Engineer: The target is a halobacterial output domain-containing protein: MDSYDCTATLEWWANPSMCLGSFRVTLTVSMLSDGRRRIAAPRSPMSEPERERLDLLLRLDPVCSLRFEDDSTVLVHVNAEDADGRLVLSPCESAAP

The starting minibinder is: NPNMTPAEIIKEKKGKYPTGEPEANYSLAFLKRILKELQKRPKLYADLIEMVKAEIERREAAQ

Backbone model:
């Protein structure tokens, strides 16, 4: 299967105990020609206040936690790359101990 | 593959990906930067401003 959709929550944390933004998103995960995955989420379902808050937070730090229905998480780097204003998410690679 | 969770599908097999909250972005200096940006629109972000101020005060008291 080349792509699929799922729902998740994009969480922006100022520190380990303080979340300043929580945004429900529908992800589209697709396979790129080089074998890497493309993860995108439309912004169109978000209200204008939600969009403004997310935009502010991402300007401060583009790294968010992506929480799934099973309560698992992955850290992602969030960018807006296309003309439709869709968010493009990339899993963060960490060298942290 | 219908047996994989979304997190499993998103995680590349190359290396480890951190879970939870990003730790490197939580310095006291960063919290003060956040506060400065929120205060540009204080009526819109009043709730967030109070949260961030309280955390800055907590961190300064713990130094």
């Amino acid at each position: 299967m080349d792509s699929y959709d799922c729902t998740a929550t994009l969480e922006w944390w100022a520190n380990p105990s303080m979340c300043l933004g929580s945004f429900r998103v529908t992800l589209t995960v697709s396979m790129l020609s080089d074998g890497r995955r493309r993860i995108a989420a439309p912004r169109s379902p978000m209200s204008e206040p939600e969009r403004e808050r997310l935009d502010l937070l991402l300007r401060l730090d583009p790294v968010c936690s992506l929480r799934f229905e099973d309560d698992s998480t992955v850290l992602v780097h969030v960018n807006a790359e296309d003309a439709d204003g869709r968010l493009v998410l990339s899993p963060c690679e960490s060298a942290a101990p | 593959n219908p047996n994989m969770t979304p997190a499993e599908i998103i995680k590349e097999k190359k290396g480890k990906y951190p879970t939870g909250e990003p730790e490197a972005n939580y310095s006291l200096a960063f919290l003060k930067r956040i506060l400065k940006e929120l205060q540009k629109r204080p009526k819109l972000y009043a709730d967030l401003i109070e949260m961030v101020k309280a955390e800055i005060e907590r961190r300064e008291a713990a130094q």

How does it sit?

Analyst: All structures and binding effects here are computed predictions, not measurements. The binder's first helix lies against target Phe68, Ile39 and Val74, and a long loop passes target Leu75, Trp13 and Pro16. The other two helices cover target Trp12, Leu20, Leu56 and Leu60. This is our initial template, and any design that improves on the template replaces it.

Engineer: What about Ile10Val/Glu21Pro? Binder Ile10 touches target Ile39, Phe68 and Pro91, while Glu21 meets target Trp13 and Pro16.

Analyst: Predicted binding is improved, and both substitutions join the template. Val10 gives up target Pro91, while Pro21 keeps the glutamate's partners. A smaller side chain or stiffer loop may fit better, but their effects cannot be separated.

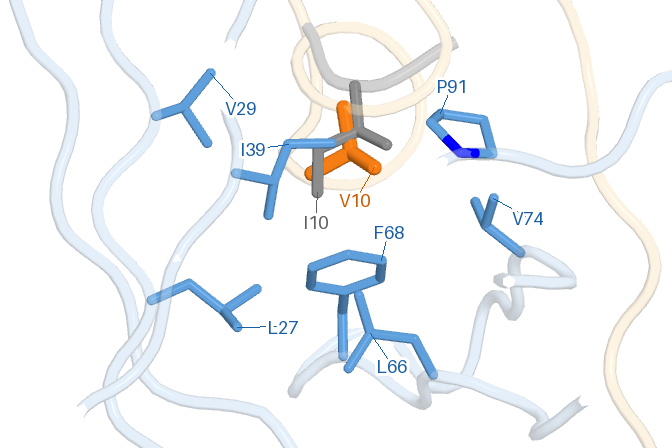
Ile10Val near target Ile39, Phe68 and Pro91, with the old side chain gray, the new orange and target residues blue. The close-ups each come from a single predicted structure, whose polar contacts are dashed; the description keeps to bonds found in a majority of the models.

Engineer: And Glu37Gln/Met51Gly? Glu37 in helix two rests on target Leu60; Met51 in helix three grazes target Met18, Cys19 and Leu20.

Analyst: Predicted affinity falls sharply. No reliable pose emerges, so contacts cannot explain it, though glycine may destabilize the helix.

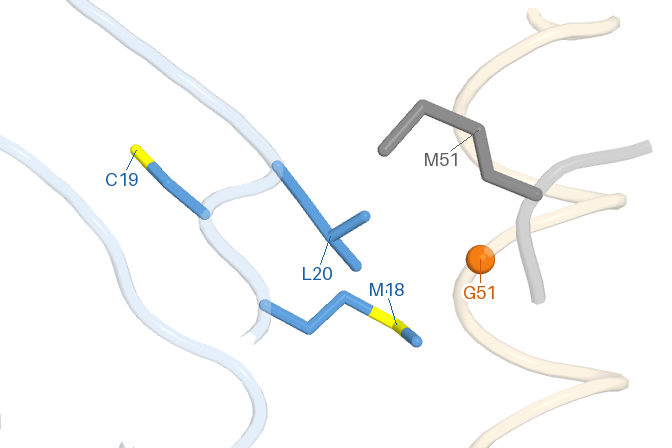
Met51Gly beside target Met18, Cys19 and Leu20.

Engineer: Ala7Leu/Met51Asn changes that methionine along with a first-helix alanine lying against target Phe68.

Analyst: The pair is expected to hurt. The binder's placement is uncertain, so crowding by leucine is only a guess.

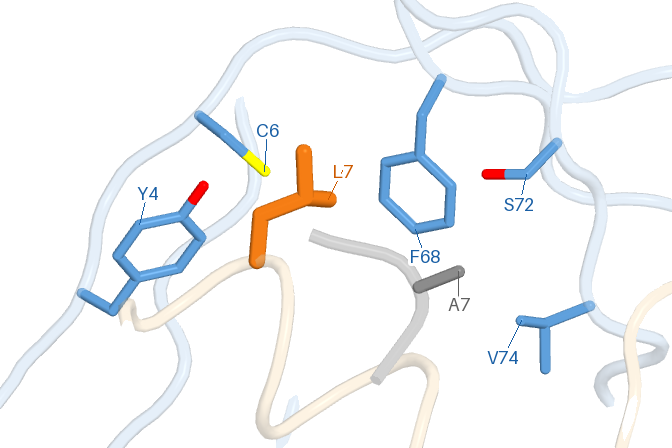
Ala7Leu laid onto the earlier pose, near target Phe68, Ser72 and Val74.

Engineer: Neighboring Pro6 touches target Tyr4 and Phe68. What does Pro6Tyr do?

Analyst: It is predicted to diminish binding. The binder shifts, Tyr6 only brushes target Ser17, and binder Ala7 and Ile9 lose their packing. The ring may be too large for the original seat.

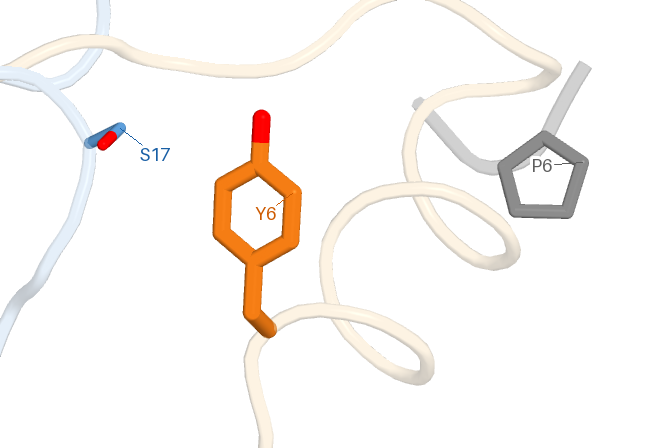
Pro6Tyr near target Ser17, with the old binder laid onto the new pose.

Engineer: Glu12Gly replaces a loop glutamate that forms a salt bridge and hydrogen bond with target Arg37.

Analyst: Predicted affinity rises greatly, making this the template. Gly12 hardly reaches that arginine, but binder Tyr17 now meets target Val74, and the backbone at Thr19 and Gly20 hydrogen-bonds to target Arg67. Glycine's backbone freedom may let the loop settle better, outweighing the lost bridge.

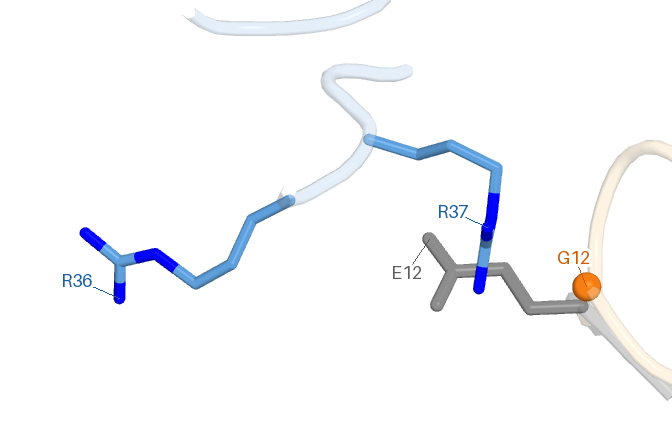
Glu12Gly beside target Arg36 and Arg37.

Engineer: How about Val10Phe/Pro18Ser? Val10 contacts target Phe68, and Pro18 makes backbone hydrogen bonds with target Thr73.

Analyst: Predicted binding is greatly reduced. Ser18 keeps those bonds, and Phe10 reaches further hydrophobic target residues, including Leu27, Ile39 and Leu66, so the contacts do not explain the loss. Strain from the ring or a looser loop could be responsible.

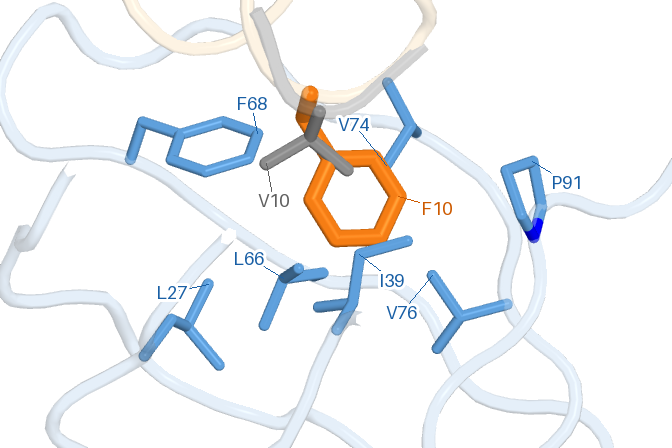
Val10Phe among target Leu27, Ile39, Leu66 and Phe68.

Engineer: In helix three, Leu44 leans on target Glu52. What happens with Leu44Phe?

Analyst: Predicted binding is essentially unchanged, so leucine stays. Phe44 adds target Pro49, a contact that apparently contributes little.

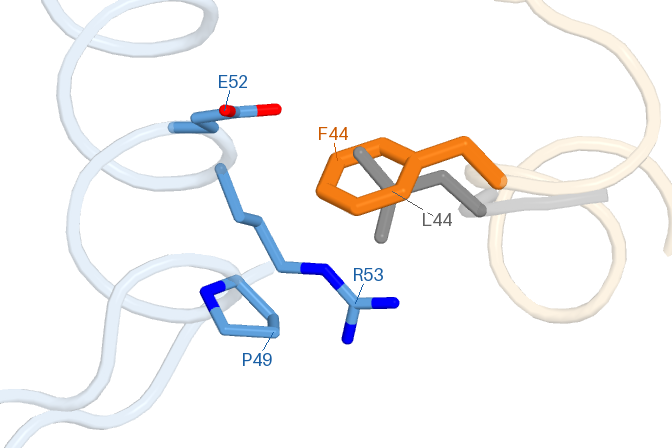
Leu44Phe near target Pro49, Glu52 and Arg53.

Engineer: And Asn25Asp/Leu31Phe? Loop residue Asn25 skims target Ala14 and Asn15; Leu31 in helix two skims target Ala14 and Met18.

Analyst: Predicted affinity stays about level, and the template stands. Asp25 settles against target Asn15 and Pro16, and Phe31 against target Ala14, Asn15 and Met18. Binder Glu55 loses its hydrogen bond to that asparagine, perhaps offsetting the gains.

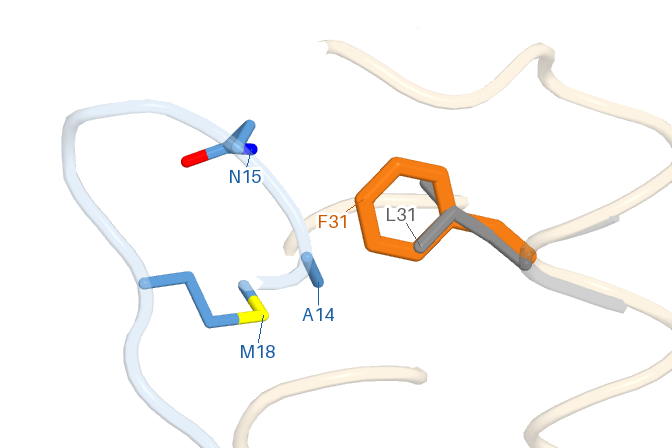
Leu31Phe beside target Ala14, Asn15 and Met18.

Engineer: Consider Pro21Glu/Tyr26Asp in the loop. Pro21 touches target Trp13 and Pro16. Tyr26 lies against target Trp12 and hydrogen-bonds to target Asp61 and, backbone to backbone, Ala14.

Analyst: Predicted binding is reduced. The pose moves, leaving both new residues with only glancing contact. Repulsion between Asp26 and target Asp61 may contribute.

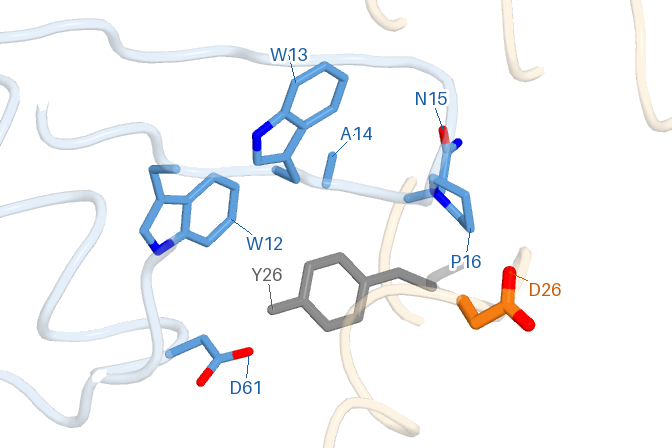
Tyr26Asp near target Trp12, Ala14 and Asp61.

Engineer: What of Ala7Lys/Ile34Val? Ala7 sits on target Phe68, and Ile34 in helix two spans target Trp12 and Leu60.

Analyst: Together they are expected to hurt badly. Lys7 hydrogen-bonds to target Thr73's backbone, binder Pro18 loses its bonds there, and Val34 lacks the tryptophan contact. Lysine may displace the loop while valine thins the packing.

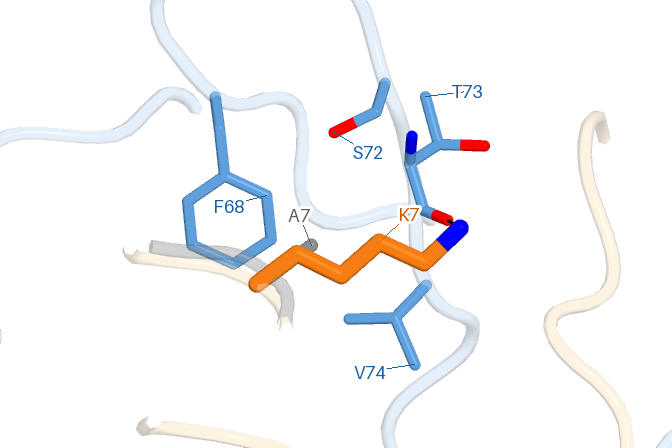
Ala7Lys beside target Phe68 and Thr73.

Engineer: Ile9Glu/Leu44Val alters a first-helix isoleucine on target Tyr4 and Val29, plus the leucine on target Glu52.

Analyst: Predicted affinity falls. The binder repositions, with Glu9 making just a backbone hydrogen bond to target Arg37 and Val44 grazing target Arg53. A charge probably suits the isoleucine's hydrophobic patch poorly.

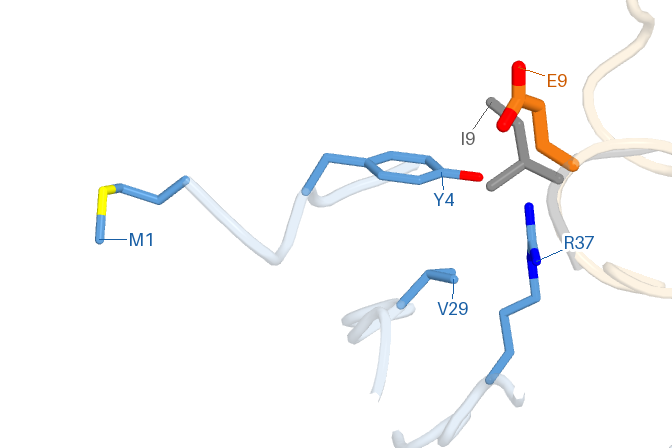
Ile9Glu near target Tyr4, Val29 and Arg37.

Engineer: Gly12 has only faint contact with target Arg37. How does Gly12Ser fare?

Analyst: It is predicted to diminish binding severely. Ser12 brushes target Glu93, and the loop loses its packing on target Val74 and its backbone pairing with target Thr73. With glutamate also disfavored, the loop may need a shape that glycine adopts most easily.

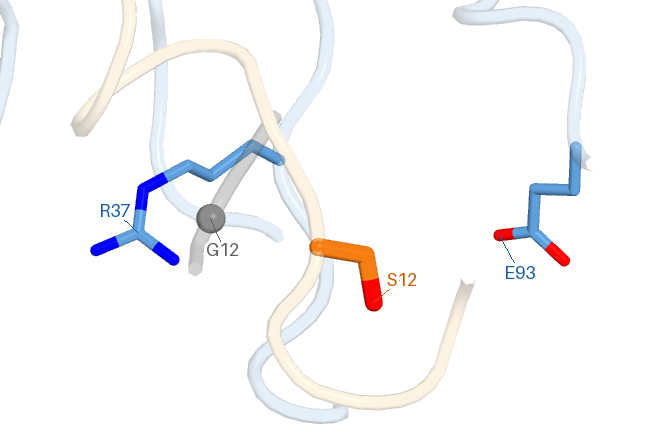
Gly12Ser with target Arg37 and Glu93.

Engineer: And Arg41Lys, where the arginine between helices two and three forms a salt bridge with target Glu52?

Analyst: Predicted binding is about unchanged, so arginine remains. Lysine preserves the bridge, suggesting either positive charge serves.

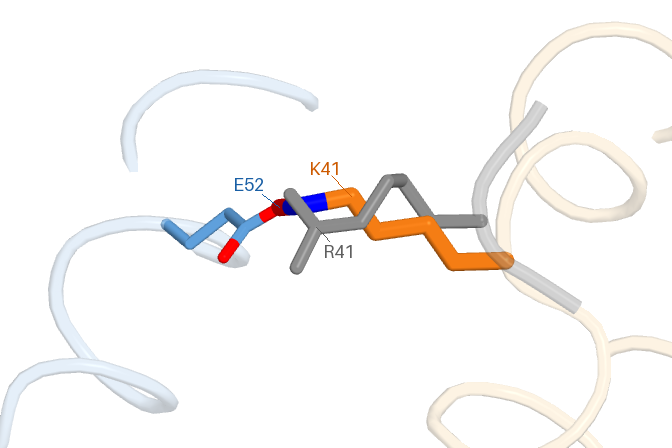
Arg41Lys beside target Glu52.

Engineer: Pro21Arg replaces the proline resting on target Trp13 and Pro16.

Analyst: It is expected to make little difference, and proline stays. Arg21 leaves the tryptophan but keeps target Pro16 and hydrogen-bonds to its backbone, perhaps an even trade. Proline's rigidity seems dispensable here.

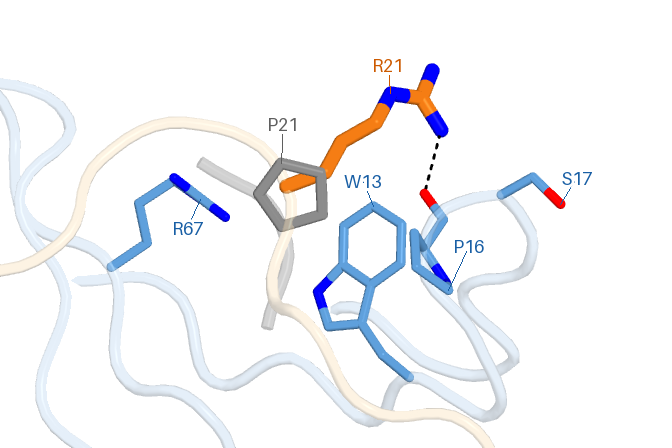
Pro21Arg near target Trp13 and Pro16.

Engineer: What about Tyr26Gln/Arg33Gly? Tyr26 engages target Trp12, Ala14 and Asp61, while Arg33 in helix two lies on target Leu60.

Analyst: Predicted affinity falls steeply. Gln26 moves to target Asn15 and Pro16, and Gly33 has no stable contact. Lost anchoring and a weakened helix could both matter.

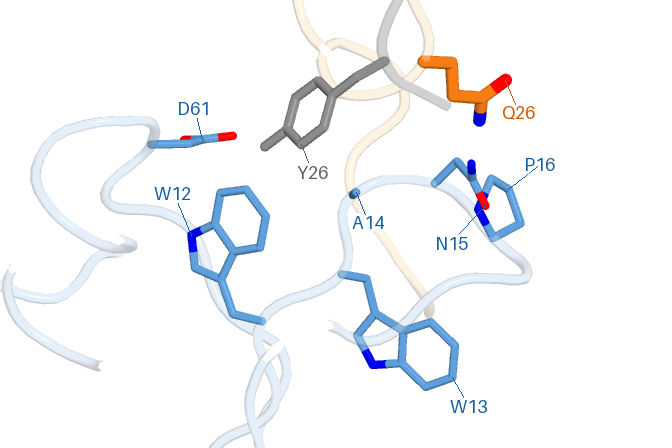
Tyr26Gln near target Ala14, Asn15, Pro16 and Asp61.

Engineer: And Tyr26Trp alone, starting from those same tyrosine contacts?

Analyst: That is expected to hurt. Trp26 lies against target Trp13, Ala14 and Asn15 but lacks the tyrosine's hydrogen bonds. A larger ring apparently cannot compensate.

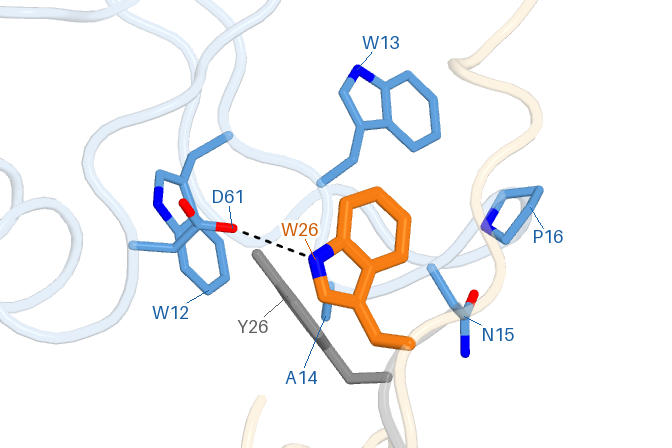
Tyr26Trp beside target Trp13, Ala14, Asn15 and Asp61.

Engineer: Tyr26Lys/Lys36Arg changes that tyrosine and a second-helix lysine with no consistent target contact.

Analyst: This design is predicted to boost binding and becomes the template. Lys26 retains target Trp12 and the backbone bond with target Ala14, adding a salt bridge to target Asp61 and a hydrogen bond to target Ala96's backbone. Arg36 finds no steady partner, so Lys26 is the likelier cause, though no design isolates it.

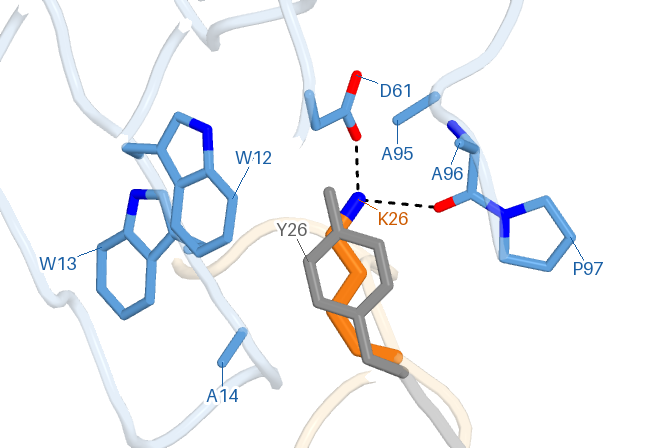
Tyr26Lys among target Trp12, Ala14, Asp61 and Ala96.

Engineer: Which design is best overall?

Analyst: The one carrying Ile10Val/Glu12Gly/Glu21Pro/Tyr26Lys/Lys36Arg. Its predicted binding is greatly improved over the start, and its interface is confidently modelled: NPNMTPAEIVKGKKGKYPTGPPEANKSLAFLKRILRELQKRPKLYADLIEMVKAEIERREAAQ

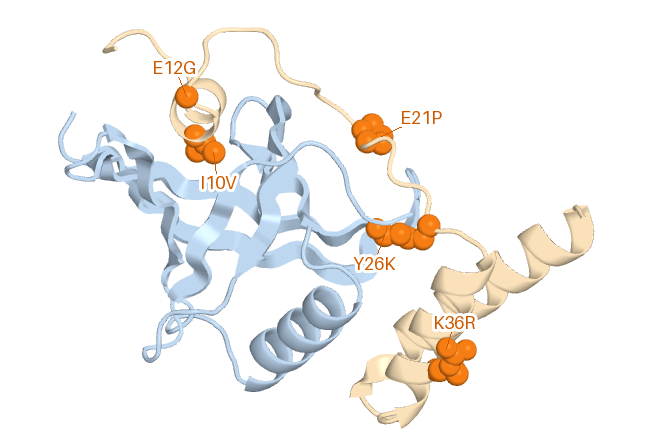
The final complex, with the target pale blue, the binder pale orange and side chains differing from the start as orange spheres.

Engineer: So what does this target want from a binder?

Analyst: The predictions favor compact residues at binder positions 6, 7 and 10 against target Phe68, and a hydrophobic position 9 against target Tyr4 and Val29. The clearest preference is glycine at 12, with the following loop's backbone bonded to target Thr73 and Arg67. At 26 they favor a residue that keeps the backbone bond to target Ala14 and engages target Asp61, as lysine does in the best design.

Binder Phe30, Ile34, Tyr45, Leu48, Met51 and Val52 cover the hydrophobic face around target Trp12, Met18, Leu20, Leu56 and Leu60, while a positive charge at 41 pairs with target Glu52. Binder positions 21 and 44 tolerate some variation.

The predictions argue against bulk or charge on the first helix's contact face, glycine within the other helices, and aspartate, glutamine or tryptophan at 26, though much of that evidence comes from paired substitutions.